Scientist: The target is a DUF2969 domain-containing protein, possibly a single domain: MSKKLENIDIEVNELKGKNLPTWEVIIPNKKSIGLIEKVEGRYRATTSKTSNVLFANSLESSINDLLSYFTLHEK
The starting binder is a nanobody: QVQLVESGGGLVQAGGSLRLSCAASGFTTRSNTMAWFRRAPGKEREFVAAISRTIRIKYYTDSVKGRFTISRDHAKNTVSLQMNSLRPEDTAVYYCARSKKGAAVTEESDFGYWGQGTRVTVSA

In silico complex, binder last:
Amino acid sequence: MSKKLENIDIEVNELKGKNLPTWEVIIPNKKSIGLIEKVEGRYRATTSKTSNVLFANSLESSINDLLSYFTLHEK
Amino acid sequence: QVQLVESGGGLVQAGGSLRLSCAASGFTTRSNTMAWFRRAPGKEREFVAAISRTIRIKYYTDSVKGRFTISRDHAKNTVSLQMNSLRPEDTAVYYCARSKKGAAVTEESDFGYWGQGTRVTVSA
Repeated sequence: MSKKLENIDIEVNELKGKNLPTWEVIIPNKKSIGLIEKVEGRYRATTSKTSNVLFANSLESSINDLLSYFTLHEK
Repeated sequence: QVQLVESGGGLVQAGGSLRLSCAASGFTTRSNTMAWFRRAPGKEREFVAAISRTIRIKYYTDSVKGRFTISRDHAKNTVSLQMNSLRPEDTAVYYCARSKKGAAVTEESDFGYWGQGTRVTVSA
């Protein structure tokens, strides 16, 4: 099953100076869709607009969770 | 025999550009993340940028975002780093790396294959 998400370019920027390892996820037009923090071996994503929290076991899964949330809820 | 070979380093003035290239050979799989790390004089090696197998996801450390662009050509088995608006603090030896497995992205320990490095010097 093809998805629109496979065609979206994604920029993931590691943010320095944070208490936890932190990344910002950006889609075209420099739109931030969320932050991801590494918490005790898990990845905690927080959506930019609604501040919903999603947990995943890898950074890539966490990125995909943010993208899926964005396409369903924030367009 | 698996190998990663970097090229494209050199001396450039601040504000200038360089393009680094990394040729990979001897690898039988295409499912790995490729990355650039750098080591400045007197400092530990640090993450710079990474690109997923699908090319869809590009990762950057904060200090290079907006200036550096990572790209990947599966047909040539190469990964590249376009470095624009270079600053003296970008002076380092740049290393190409390939992840051990899966979508490892920013930790040095996630990468099992390393090139010998290419030197970039940015003069004021």
How does it sit?

Colleague: Numbered sequentially along each chain, binder residues R56 to D62 run from CDR2 into the framework, forming backbone hydrogen bonds with the target strand at I10, V12 and E14. Binder I57 and Y59 cover a hydrophobic patch of target I10, V12, L59 and I63. All structures and outcomes here are predictions, with no measurements behind them.

Scientist: What does I55->G/A104->N do?

Colleague: Neither I55 in CDR2 nor A104 in CDR3 steadily touches the target. Predicted binding is improved, making this candidate the current lead. N104 rests against target E60 and hydrogen-bonds to it, which may help, though G55 could contribute without contact.

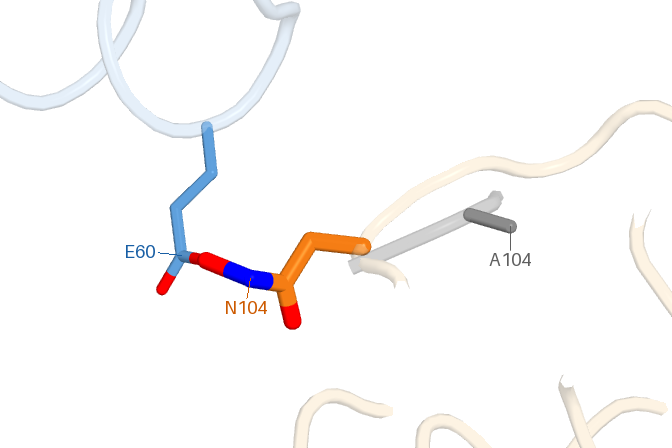
A104->N beside target E60, with the old side chain gray, the new orange and target residues blue. Only one of the repeated predictions is pictured each time, with dashes for its possible hydrogen bonds; the text counts only contacts that most of the models share.

Scientist: And R56->G/I57->V?

Colleague: In CDR2, R56 contacts target L5, E6 and I10, while I57 touches target I10 and I63. The predicted loss is large. No reliable pose emerges; lost packing and a looser backbone may undermine the strand pairing.

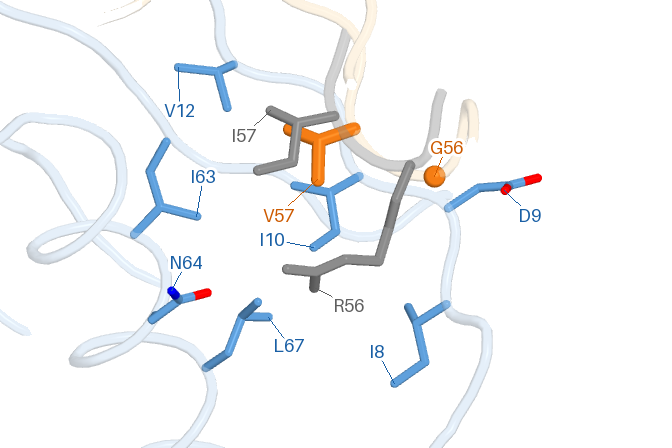
R56->G/I57->V near target I8, I10 and I63.

Scientist: What about K58->P/E107->W?

Colleague: K58 in CDR2 pairs backbones with target I10 and V12, and E107 in CDR3 forms a salt bridge with target K38. This candidate badly underperforms in silico. Its placement is uncertain, but proline lacks a backbone hydrogen-bond donor and tryptophan lacks the charge, so either could hurt.

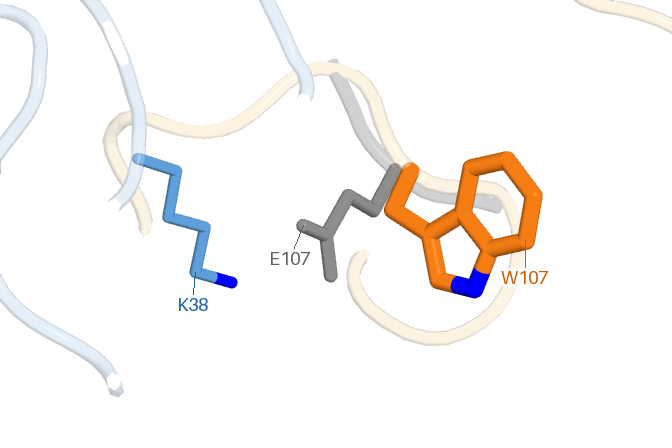
E107->W near target K38, overlaid on the earlier design's pose.

Scientist: How does I57->T/F111->Y fare?

Colleague: I57 lies against target I10 and I63; F111 in CDR3 has no lasting contact. Predicted binding is essentially unchanged, so the current lead stays. T57 keeps only target I10, while binder T106 now meets target W23, perhaps compensating.

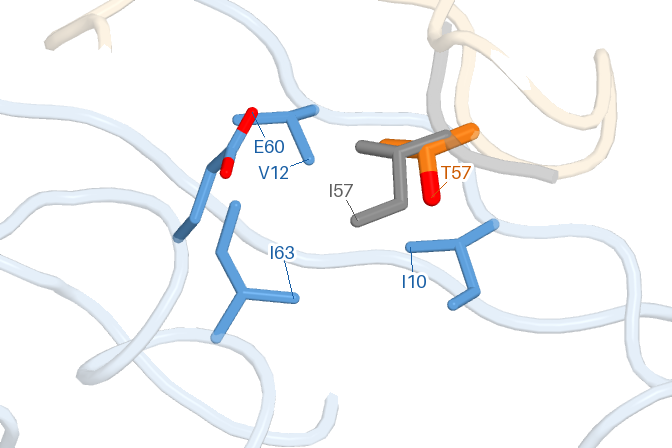
I57->T near target I10, V12 and I63.

Scientist: And N104->D/F111->Y?

Colleague: N104 hydrogen-bonds to target E60, and F111 has no steady partner. The result is a predicted gain, and both substitutions enter the current lead. D104 now hydrogen-bonds to target Y43, and binder T106 to target W23. Aspartate may turn from the acidic E60 and seat CDR3 better, but its effect isn't separated from that of Y111, which makes no steady contact.

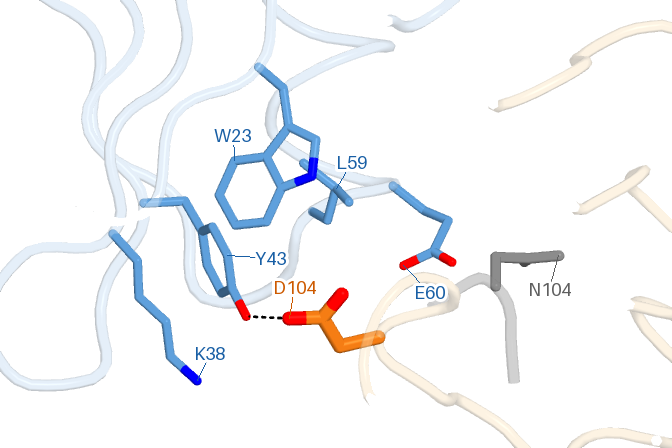
N104->D near target W23, Y43 and E60, with the old binder overlaid on the new pose.

Scientist: What happens with K58->W/V105->K?

Colleague: K58 pairs with the target strand; V105 in CDR3 has no regular contact. Predicted binding is sharply reduced. W58 keeps the pairing and adds packing against target D9, I10 and E11, while K105 grazes target E60. These contacts don't explain the loss.

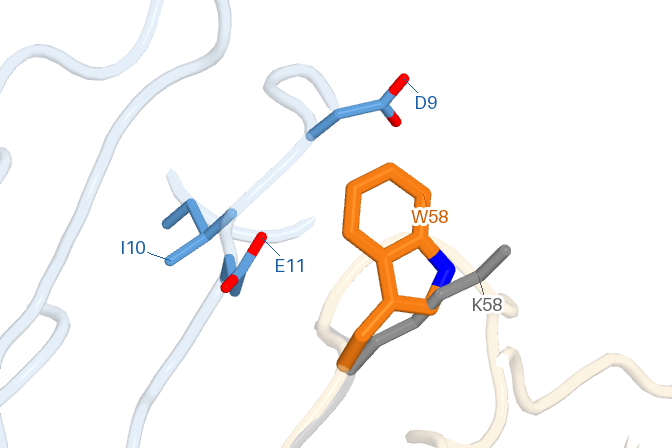
K58->W beside target D9, I10 and E11.

Scientist: And R56->K/D104->N?

Colleague: R56 hydrogen-bonds to the target backbone at L5 and E6, and D104 to target Y43. This underperforms in silico. K56 keeps the E6 bond but loses L5, N104 only brushes Y43, and binder T106 loses its bond to target W23. Lysine probably cannot bridge acceptors as arginine's branched tip does, though either substitution could be responsible.

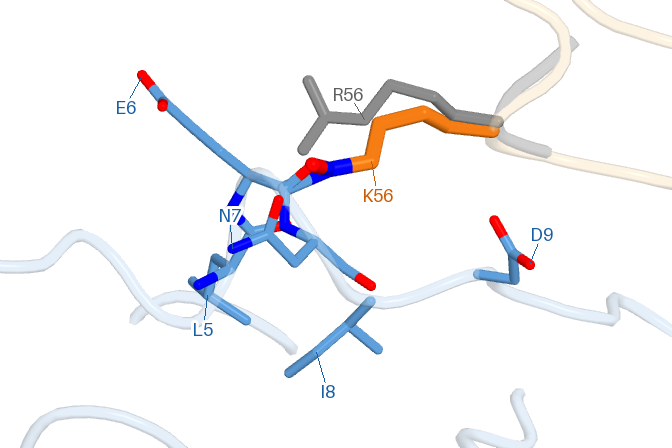
R56->K beside target L5, E6 and N7.

Scientist: What about Y59->V/D104->K?

Colleague: Y59 in CDR2 covers target V12, L59 and I63, and D104 bonds to target Y43. A large predicted loss follows. V59 reaches only V12, and CDR3's hydrogen bonds to target Y43 and W23 disappear. Valine seems too short for the patch, and the charge reversal may add to the cost.

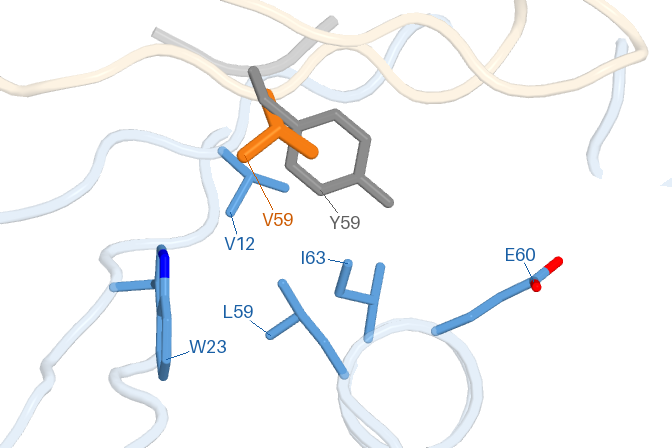
Y59->V near target V12, L59 and I63.

Scientist: How does K58->Y/A103->N compare?

Colleague: K58 pairs with target I10 and V12, while A103 in CDR3 has no stable contact. Predicted binding is reduced. Y58 retains the pairing and leans on target D9, and N103 finds no steady partner, leaving the cause unclear.

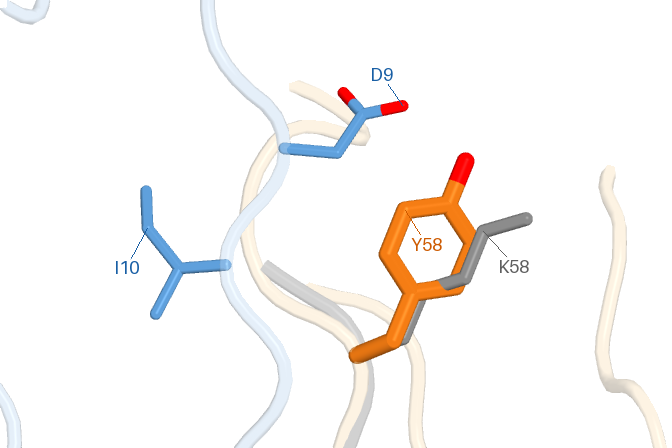
K58->Y beside target D9 and I10.

Scientist: And R56->S/K58->E?

Colleague: R56 holds target L5, E6 and I10, and K58 continues the pairing to target V12. Predicted binding is greatly reduced, with no dependable pose. Removing two positive charges and adding a negative one plausibly suits the acidic target E6, D9 and E11 poorly.

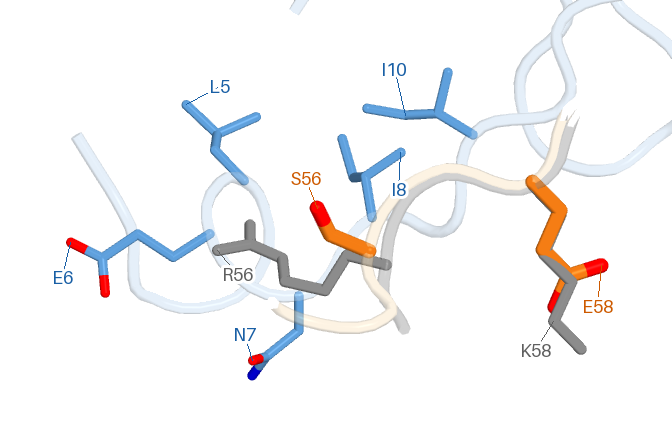
R56->S/K58->E near target L5, E6 and I10, overlaid on the earlier design's pose.

Scientist: What does D104->L/V105->N do?

Colleague: D104 bonds to target Y43; V105 lacks a steady partner. The candidate underperforms heavily in silico. L104 merely skims target E60 and N105 remains unengaged. Binder D62 gains contact with target K16, but both CDR3 hydrogen bonds vanish, perhaps because leucine offers no polar anchor.

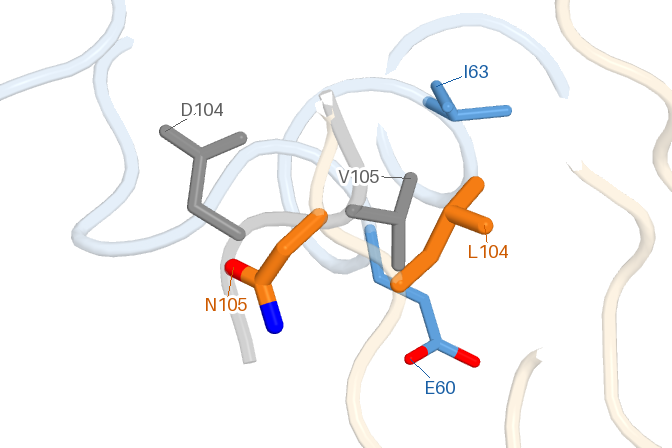
D104->L/V105->N near target E60 and I63, with the old binder overlaid on the new pose.

Scientist: And R56->S/I57->Y?

Colleague: R56 reaches target L5 and E6, and I57 sits against target I10. This brings a large predicted loss. The pose is unresolved, but serine may be too short, and tyrosine too bulky beside the strand.

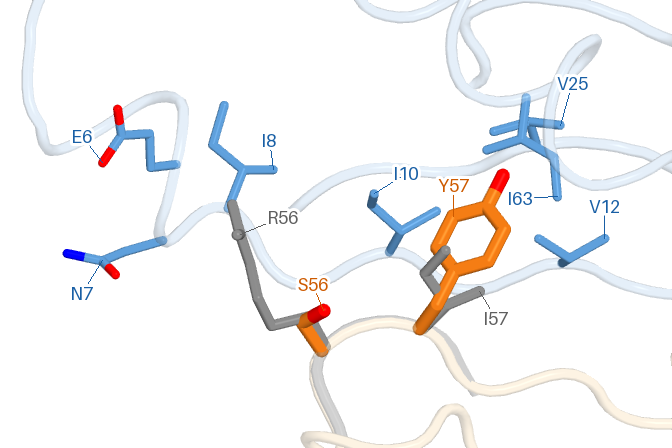
R56->S/I57->Y near target E6, I10 and I63, overlaid on the earlier design's pose.

Scientist: What about R56->I/V105->I?

Colleague: R56 bonds to target L5 and E6, whereas V105 makes no consistent contact. Predicted binding is strongly reduced. I56 pairs and packs with target I10, but its hydrocarbon side chain cannot replace arginine's hydrogen bonds, a likely cost. I105 gains no contact, and binder T106 loses its bond to target W23.

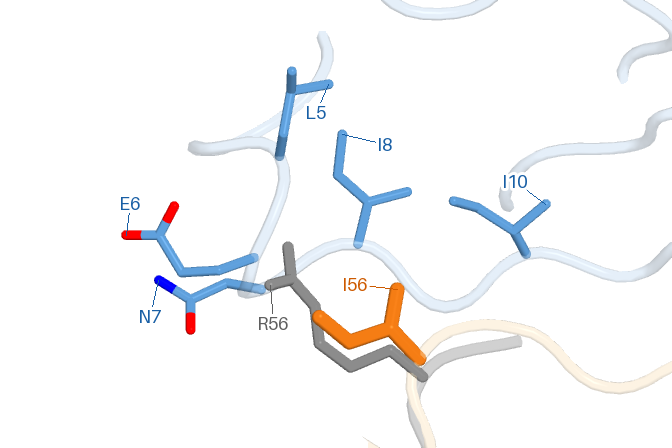
R56->I near target L5, E6 and I10.

Scientist: How does R56->K/K58->Q fare?

Colleague: Both original residues pair with the target strand, and R56 also holds target L5 and E6. The predicted loss is large. The pairing survives and Q58 hydrogen-bonds to target D9, but that apparently cannot offset lost bonds to target L5, E6 and W23.

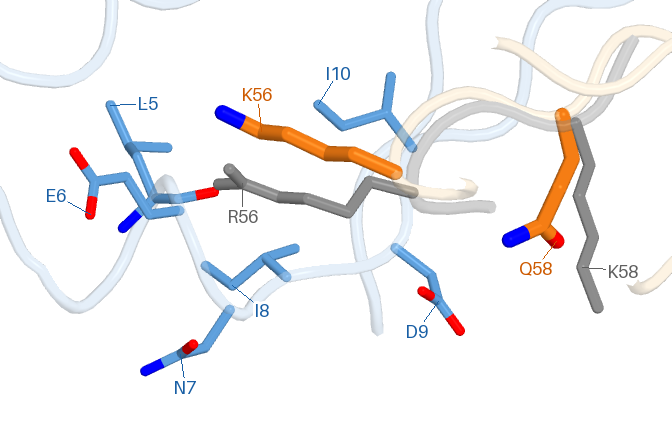
R56->K/K58->Q near target E6, D9 and I10.

Scientist: And K58->R/Y59->R?

Colleague: K58 pairs with the strand, and Y59 rests on target V12, L59 and I63. This severely underperforms in silico, without a trustworthy pose. Placing arginine's charge on that hydrophobic patch is a plausible cause, though the substitutions aren't separated.

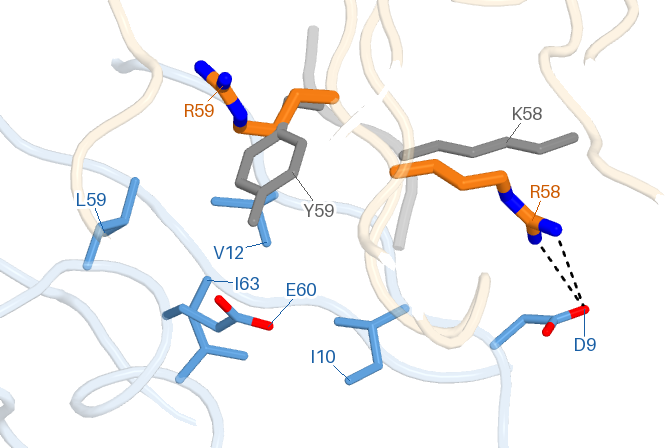
K58->R/Y59->R near target D9, V12, L59 and I63.

Scientist: What happens with R56->S/D104->N?

Colleague: R56 bonds to target L5, E6 and I10, and D104 to target Y43. Predicted binding is much reduced. S56 keeps only the backbone bond to I10, suggesting that arginine's reach matters. N104 still bonds to Y43, but binder T106 loses its bond to target W23.

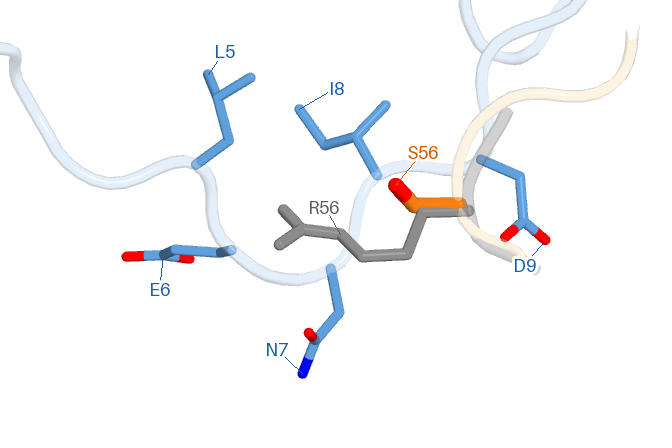
R56->S near target L5, E6 and I8.

Scientist: And K58->W/T106->F?

Colleague: K58 pairs with the strand, and T106 in CDR3 touches and hydrogen-bonds to target W23. There is a predicted loss. W58 adds contact with target D9, and F106 spreads over target E14, W23 and L59. The extra packing may not repay the missing hydroxyl and positive charge.

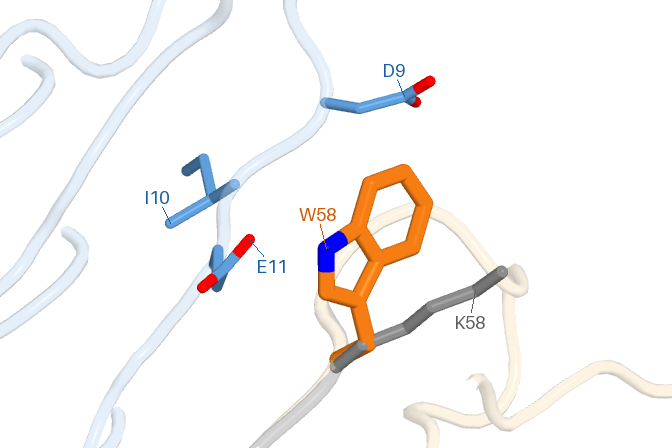
K58->W near target D9, I10 and E11.

Scientist: What about R53->A/D104->N?

Colleague: R53 in CDR2 has no persistent contact, and D104 bonds to target Y43. The candidate underperforms in silico. N104 keeps that bond, yet binder T106 loses its bond to target W23. Aspartate may position the loop better, although an indirect role for R53 remains possible.

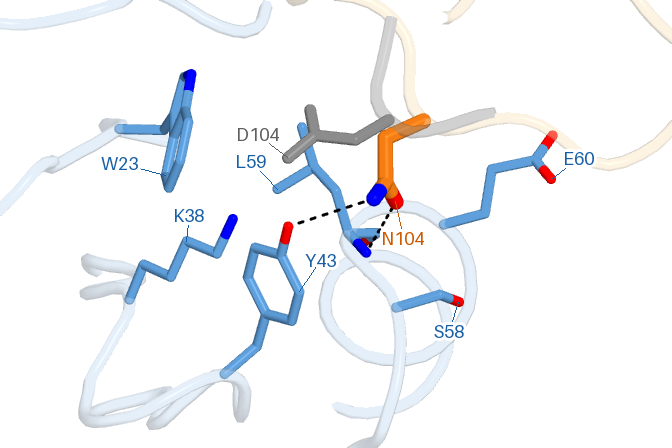
D104->N near target W23, K38 and Y43.

Scientist: And D104->S/T106->A?

Colleague: D104 and T106 hydrogen-bond to target Y43 and W23, respectively. Predicted binding is reduced. S104 and A106 hardly reach those partners, probably because serine is short and alanine has no hydroxyl.

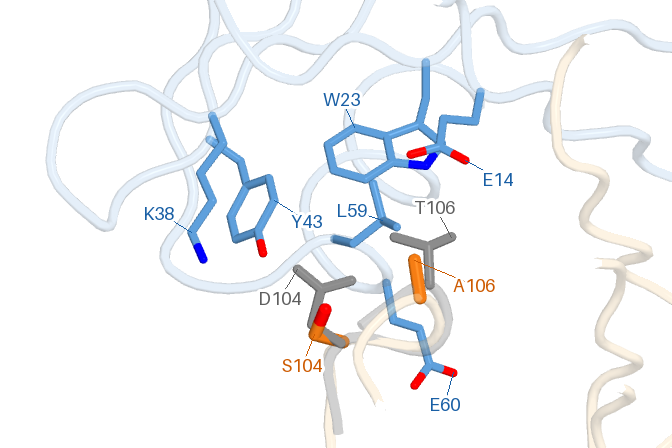
D104->S/T106->A near target W23, K38 and Y43.

Scientist: Which candidate ranks highest overall?

Colleague: The current lead, carrying I55->G/A104->D/F111->Y, far outperforms the start in silico and has a confidently predicted interface: QVQLVESGGGLVQAGGSLRLSCAASGFTTRSNTMAWFRRAPGKEREFVAAISRTGRIKYYTDSVKGRFTISRDHAKNTVSLQMNSLRPEDTAVYYCARSKKGADVTEESDYGYWGQGTRVTVSA

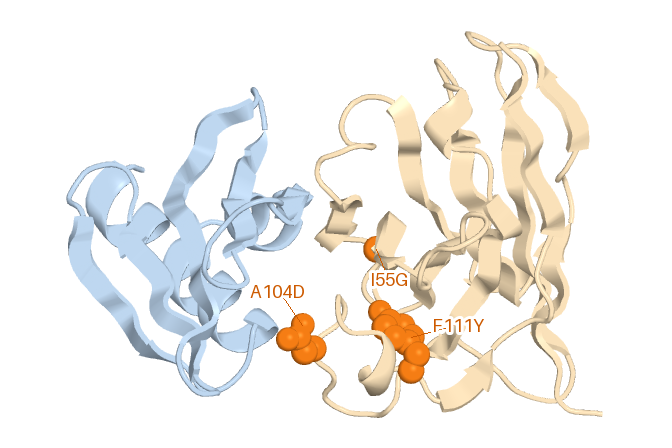
The whole complex, target pale blue and binder pale orange, with side chains that differ from the start as orange spheres.

Scientist: So what does this target want from a binder?

Colleague: The predictions favor backbone pairing of binder residues 56, 58, 60 and 62 with target I10, V12 and E14. Along that stretch, they favor arginine at 56 to reach the target's L5 and E6 backbone, isoleucine or perhaps threonine at 57, lysine at 58, and tyrosine at 59 to cover the hydrophobic patch. In CDR3, they favor aspartate at 104 and threonine at 106, hydrogen-bonding to target Y43 and W23.

Because the substitutions come in pairs, these individual preferences are inferences. The predictions argue against shortening binder residue 56, placing proline, an acid or an aromatic at 58, putting a small or charged side chain at 59, and trading CDR3's hydrogen bonds for hydrophobic bulk.